Side-chain requirements of a nanobody against bacterial holo-[acyl-carrier-protein] synthase

This site on bacterial holo-[acyl-carrier-protein] synthase posed a mixed chemical problem. Aromatic and aliphatic side chains lay among charged ones on its helices, beside a loop with backbone groups available for hydrogen bonding. A binder had to cover the nonpolar surface without burying polar groups unpaired.

Target sequence: MVTGIGVDIIEVARIKDGWEKYQDRFLDRLFTSEEVDYCLQRSSPEVHLAARFAAKEAVVKAFGTGLRGMKWTEIEVVNDQSGRPEIKLHNQAELLAKELEIREVLISLSHTKQQAIAYATALA

Starting nanobody: QVQLVESGGGLVQPGGSLRLSCAASGFDLGYFTMNWVRQPPGKGLEWVSGIFPLSGLTTYADSVEGRFTIIRDNDKKMVYLQMTSLKTEDTAVYYCAKDDQGGLIGEDNIGDLTSEGQGTQVTVSS

Predicted complex (target, then binder):
């Protein structure tokens, strides 16, 4: 049963500008080391970082509870064996999902050179 | 260094409106989660609202959703809280707060916020 949906769009330039200004401190605040490693291997890392952050924001919106003490790194975008992006929840984000009886979060990502969009569905 | 200065509070009747302002300096506010928190008389801090870095997605405590609006102006380095339909239980000192640790703010992690200002008093009374 779908219990929530979220959509978010982010301008890639905002990711690029934040990364240029703050370097590793920017990345470490928003992404896990695994997410950073994956994105840096891509030809346009800023696009892939933007898509991942849009996904995190979409997941928070799909939970629909407002802020509950989660960190951005607790909502991790991982890829399965076929390269499909999936959500892995950690720590407070995982506990909140259990409290909300959310058993699965599905995502879909898309982008242009200028914008990244993410869609998230929370399933009970 | 980092400085947050709140203003715009005052005495207002129930049902009234106010807009609080937060002047930010020493950092680029568009890259941090910015928040409003409040301290009602004789009580601890309560999280009120937040605005996400980059996208500007907004979130609200249940008690204020539909009545309050958080607004960020990166060019003017300002965060606002537009309050409408004010109730006596909204009486509090309101603080603007910057998230230093890349987290999402709620009651459980208010201590992780950087709240450097004196706050601005909002009093809702007939």
């Amino acid at each position: 049963m779908v219990t929530g949906i979220g959509v978010d769009i982010i301008e890639v330039a905002r990711i690029k500008d934040g990364w240029e200004k703050y370097q590793d401190r920017f990345l470490d605040r928003l992404f896990t080391s695994e997410e950073v490693d994956y994105c840096l291997q891509r030809s346009s890392p800023e696009v892939h970082l933007a898509a991942r952050f849009a996904a995190k924001e979409a997941v928070v919106k799909a939970f629909g509870t407002g802020l509950r003490g989660m960190k951005w790194t607790e909502i991790e975008v991982v890829n399965d064996q076929s390269g499909r992006p999936e959500i892995k929840l950690h720590n407070q984000a995982e506990l909140l999902a259990k409290e909300l009886e959310i058993r699965e979060v599905l995502i879909s990502l898309s982008h242009t050179k200028q914008q990244a969009i993410a869609y998230a569905t929370a399933l009970a | 260094q980092v400085q947050l200065v709140e203003s715009g509070g005052g005495l207002v009747q129930p049902g009234g409106s106010l807009r609080l302002s937060c002047a930010a300096s020493g950092f680029d506010l568009g890259y941090f989660t910015m928040n409003w928190v409040r301290q009602p008389p004789g009580k601890g801090l309560e999280w009120v609202s937040g605005i996400f870095p980059l996208s500007g997605l907004t979130t609200y405590a249940d008690s204020v959703e539909g009545r309050f609006t958080i607004i960020r102006d990166n060019d003017k380095k300002m965060v606002y809280l537009q309050m409408t339909s004010l109730k006596t239980e909204d009486t509090a000192v309101y603080y603007c707060a910057k998230d230093d640790q890349g987290g999402l703010i709620g009651e459980d992690n208010i201590g992780d916020l950087t709240s450097e200002g004196q706050g601005t008093q909002v009093t809702v009374s007939s």

All structures and effects described here came from computation, not from experiment. Residues were numbered sequentially along each chain, not by an antibody scheme. Each variant was compared with the parent sequence, meaning the best design up to that point.

1. When it came to Y31D, predicted binding got worse. The binder's Y31 had rested against target D17, G18, Y22 and F26, and the variant could not be placed reliably. Aspartate probably covered this partly aromatic patch poorly and brought a like charge near D17. Y31 was retained.

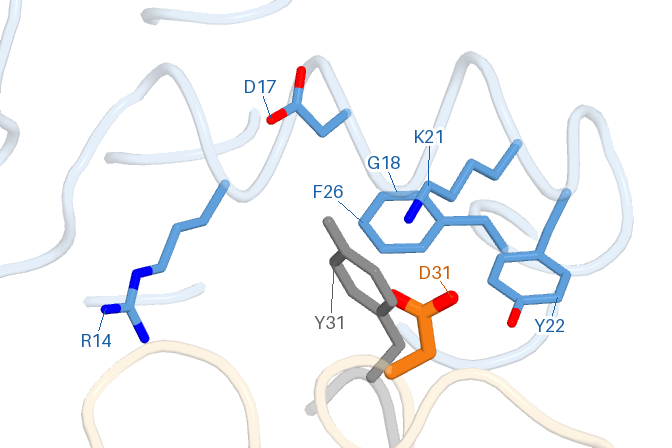
Y31D laid onto the parent's pose, with the old side chain gray, the new one orange, and target R14, D17, G18, K21, Y22 and F26 blue. Each close-up shows one of several predicted models, with close polar atoms joined by dashes; only those that persist from model to model count as bonds in the text.

2. Once F32L was made, the modelled interaction was undermined. The binder's F32 had lain against target R29, and no dependable complex emerged with leucine. A flat ring may have suited the arginine better than a branched chain did, and F32 stayed.

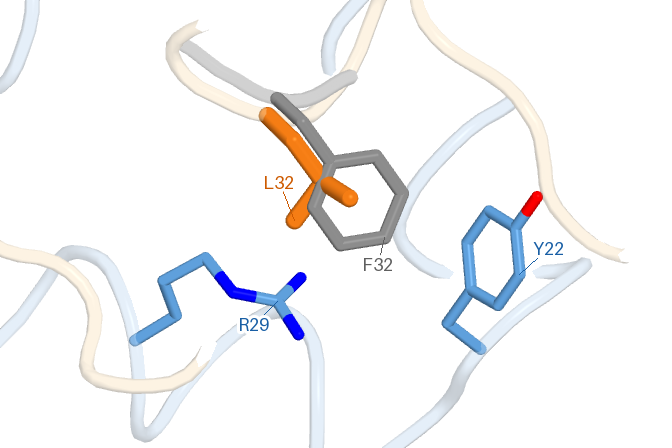
F32L beside target Y22 and R29.

3. With N109S, the nanobody ranked above the parent sequence as a predicted binder. Asparagine had sat against target G69, which serine only grazed. Elsewhere, binder Y31 gained a backbone hydrogen bond to target R29, and binder F32 and L104 reached target Y22 and K71, respectively. Binder F52 lost target E57 and L67, and binder P53 lost target F53. The smaller side chain perhaps let the interface resettle. N109S was carried forward.

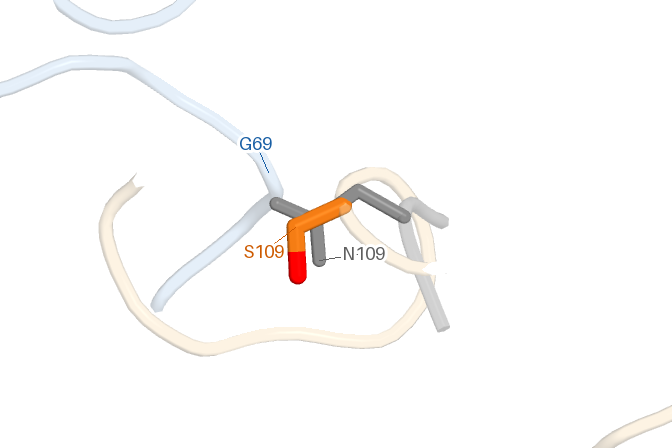
N109S beside target G69.

4. According to the prediction, Y31I made the binder far worse at holding the target. In this parent sequence, Y31 had covered its patch while hydrogen bonding to the backbone of target R14 and, through its own backbone, to target R29. The variant had no trustworthy placement and was dropped. Nonpolar character alone apparently could not replace the tyrosine.

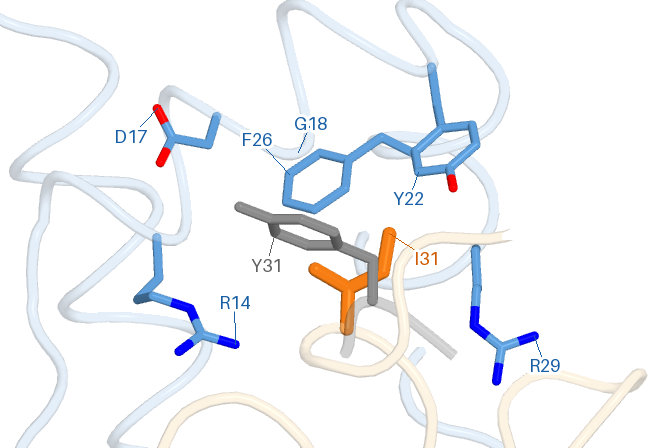
Y31I among target R14, D17, G18, Y22, F26 and R29.

5. For D28M, Y31L and G102Q together, the computed consequence was a large loss in complex formation. Binder D28 had formed a salt bridge with target K21, and binder G102 had paired its backbone with that of target W72. The changes removed the charge at 28 and the ring at 31, but the new geometry was uncertain and the blame could not be divided. None was kept.

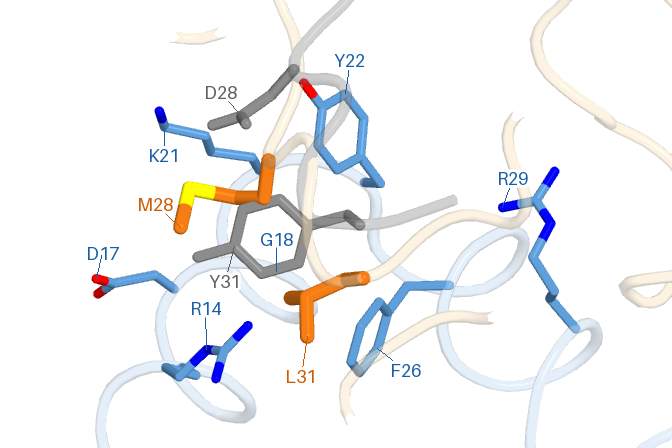
Y31L and D28M among target R14, D17, G18, K21, Y22, F26 and R29.

6. I105L, D108T and D112Y together had essentially no effect on predicted binding. Binder L105 and T108 both hydrogen bonded to the backbone of target G69, where I105 had only brushed the loop and D108 had leaned on target R68 and G69. Binder Y112 touched target K71 without the former salt bridge, while binder E107 gained one with target R68. Gains and losses may have cancelled, and the parent sequence stood.

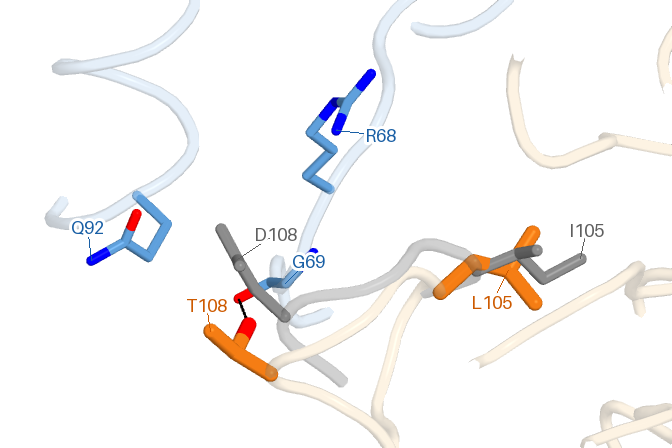
I105L and D108T near target R68, G69 and Q92.

7. As for G103R, predicted binding got far better. Like the glycine, the arginine scarcely touched target M70, K71 and W72, so its own contacts did not explain the gain. Binder L104 gained contact with target L67, and binder I105 with target L67 and R68, although binder D112 lost its salt bridge to target K71. Replacing a flexible glycine may have favored a better-fitting loop shape. G103R joined N109S in the parent sequence.

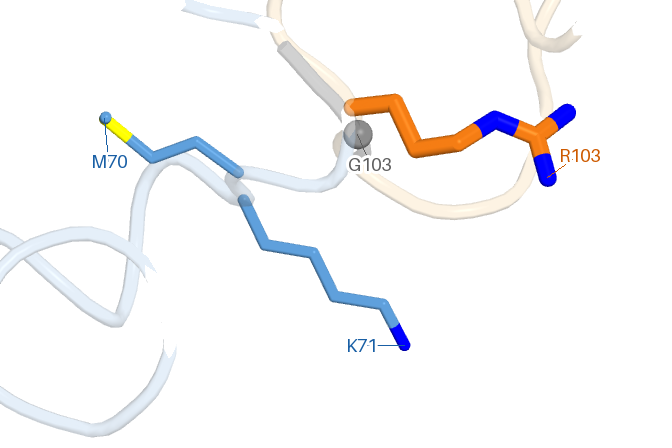
G103R beside target M70 and K71.

8. Once T59F was introduced, the computed interaction was severely weakened. Binder T59 had made only glancing contact with target L67, and the variant found no reliable binding position. There may have been too little room for a ring, though that light contact did not establish a cause. T59 stayed.

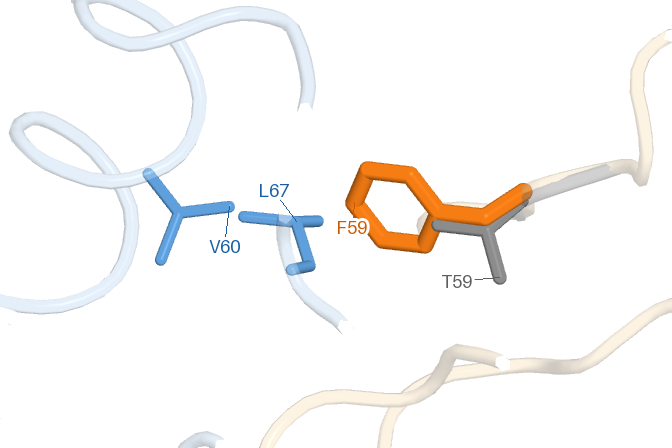
T59F laid onto the parent's pose, near target V60 and L67.

9. With G30Q, D99E and G102K, the nanobody was expected to bind far less well than the parent sequence. Binder G30 had skimmed target R14, binder D99 had lacked a steady partner, and binder G102 had bonded to the backbone of target W72. No credible complex was obtained. A side chain at 102 might have disturbed that pairing, but no variant tested this alone. All three were discarded.

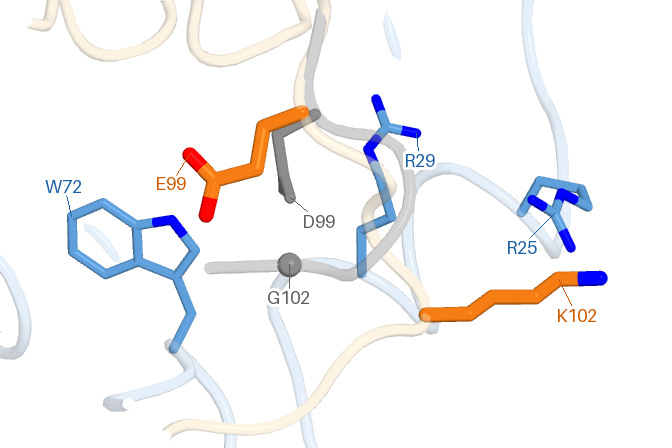
G102K and D99E laid onto the parent's pose, near target R25, R29 and W72.

10. In the prediction, L54G left the binder much worse at holding the target. Binder L54 had nestled against target R14, F26 and F53, and the variant's position was unresolved. Removing the side chain presumably emptied a largely nonpolar recess, and leucine was kept.

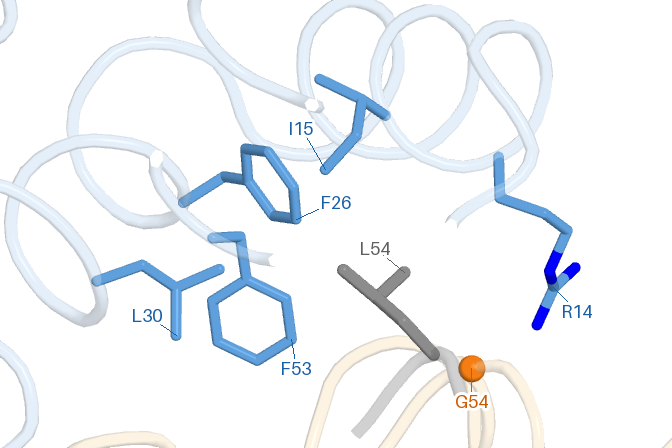
L54G laid onto the parent's pose, among target R14, I15, F26, L30 and F53.

11. G30K, T59L and L104F together brought a large predicted loss in complex formation. Binder G30 and T59 had been marginal contacts, whereas binder L104 had fitted against target V60, L67, M70, K71 and W72 and bonded to the M70 backbone. A rigid ring may have fitted poorly there, but without a dependable model the other changes remained suspects too. The set was dropped.

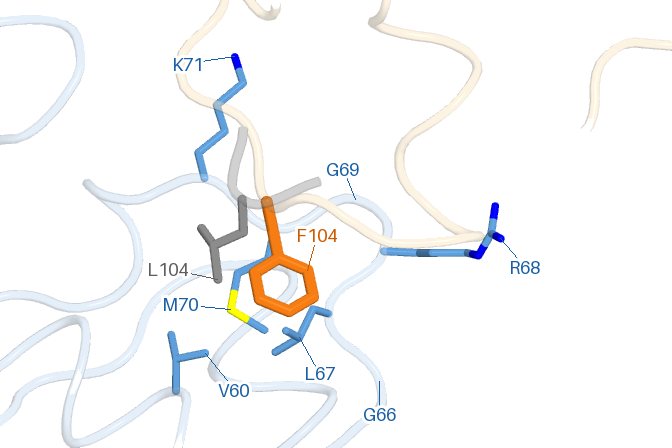
L104F laid onto the parent's pose, near target V60 and the loop from G66 to K71.

12. I105P was computed to be strongly unfavorable for binding. Binder I105 had pressed against target L67 and R68, which proline only brushed, and binder D28 lost its packing against target Y22. In this setting, proline seemed to give up loop contact with nothing in return. The parent sequence was unchanged.

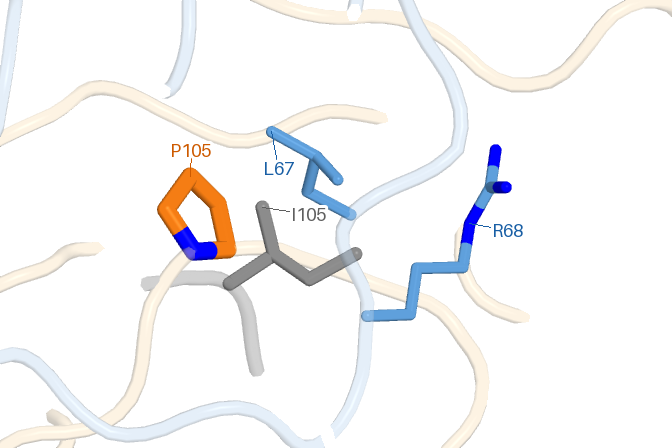
I105P beside target L67 and R68.

13. In the case of F52N, predicted binding got far worse. Binder F52 had spanned target E57, V60 and W72, but asparagine reached only W72. Binder L104 also lost target L67, although binder Y31 gained a hydrogen bond to the target R14 backbone and binder P53 met target W72. The likely cost was losing the ring's coverage without forming a new bond at that position. The change was not kept.

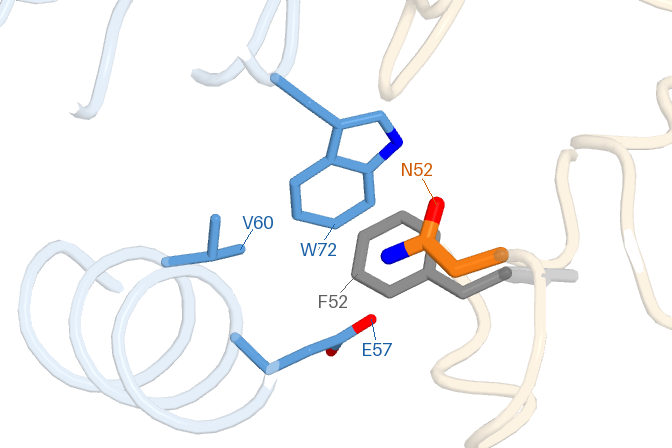
F52N among target E57, V60 and W72.

14. Once D28Q was made, the modelled interaction weakened. Glutamine still touched target K21 and kept the backbone hydrogen bond to target Y22, but lost the K21 salt bridge and the packing against Y22. This suggested that the negative charge mattered, and D28 was retained.

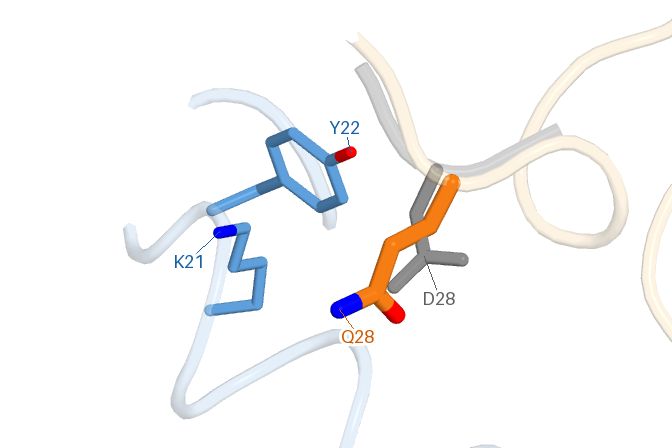
D28Q beside target K21 and Y22.

15. With L54W, the nanobody ranked far below the parent sequence in predicted binding. Leucine had fitted against target R14, F26 and F53, whereas tryptophan gave no convincing arrangement. Taken with L54G, this pointed to a recess that needed filling but had limited room. L54 stayed.

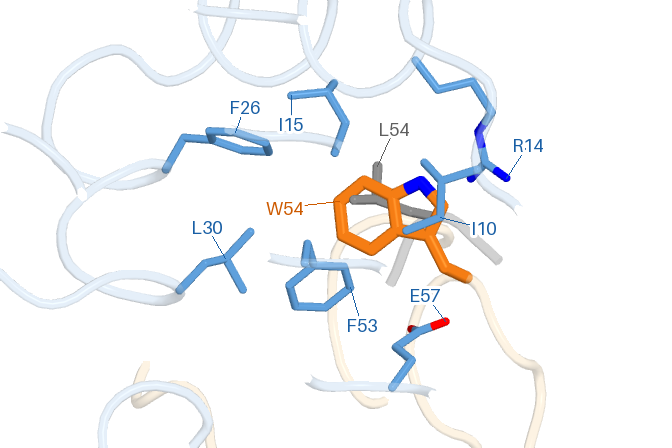
L54W among target I10, R14, I15, F26, L30, F53 and E57.

16. According to the prediction, L104R made the binder far less able to hold the target. Leucine had occupied the surface around target V60, L67, M70 and W72, and the variant could not be positioned with confidence. Burying a charge among those nonpolar groups was probably costly. L104 was kept.

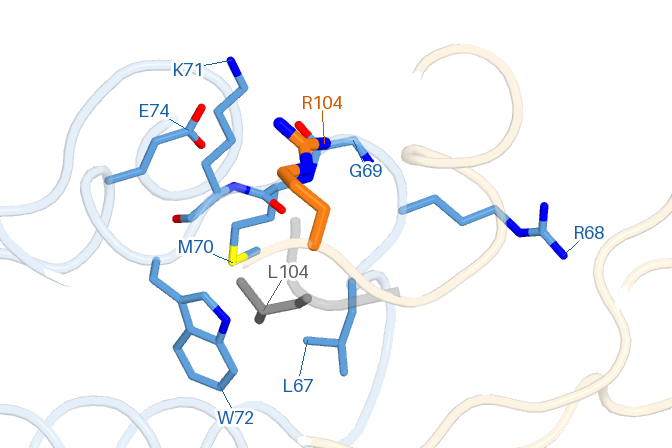
L104R laid onto the parent's pose, near target L67 through W72 and E74.

17. For L29V, F52T and I105P together, the computed consequence was a gain in complex formation. Binder T52 gave up target V60 but kept target W72 and hydrogen bonded to target E57. Binder P105 traded packing against target L67 and R68 for a backbone hydrogen bond with target G69, while binder position 29 had no steady contact before or after. Binder S55 gained a hydrogen bond to target D8, and binder Y31 and P53 gained the same contacts as in variant 13, though binder D28 lost its packing against target Y22. The new polar bonds may have repaid the lost packing. Since I105P alone had fared badly, its effect appeared to depend on context, and no single change could be credited. All three were carried forward.

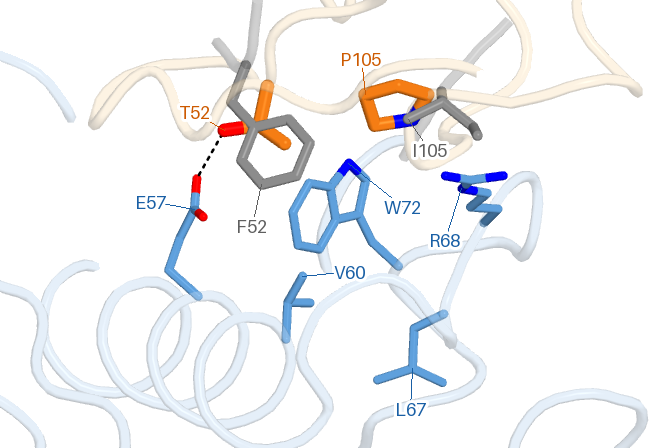
F52T and I105P near target E57, V60, L67, R68 and W72.

The best design overall carried L29V, F52T, G103R, I105P and N109S. Its interface was modelled with confidence, and it ranked far above the start in predicted binding.

Final sequence: QVQLVESGGGLVQPGGSLRLSCAASGFDVGYFTMNWVRQPPGKGLEWVSGITPLSGLTTYADSVEGRFTIIRDNDKKMVYLQMTSLKTEDTAVYYCAKDDQGRLPGEDSIGDLTSEGQGTQVTVSS

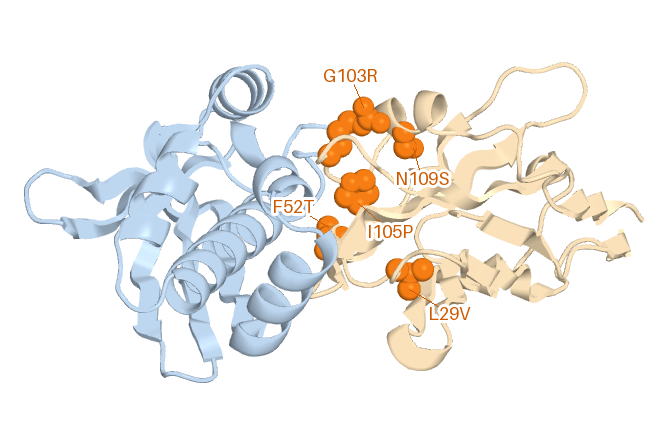
The whole final complex, with the target pale blue, the binder pale orange and the side chains that differ from the start as orange spheres.

Along the target's helices, the predictions favored tyrosine at binder position 31 over target G18 and Y22, phenylalanine at 32 against target R29, and an acidic residue at 28 facing target K21. They favored leucine at two nonpolar sites, binder position 54 beside target F53 and position 104 among target V60, L67 and W72. Around the target's loop, they favored backbone hydrogen bonds from binder G102, L104 and P105, together with arginine at 103 and serine at 109. Binder position 52 was served by phenylalanine or, alongside V29 and P105, by a threonine bonded to target E57.

The predictions disfavored removing the binder's rings at 31 or 32, neutralizing 28, emptying or overfilling the space at 54, and placing arginine at 104, phenylalanine at 59 or asparagine at 52. Proline at 105 was favored only in combination with V29 and T52.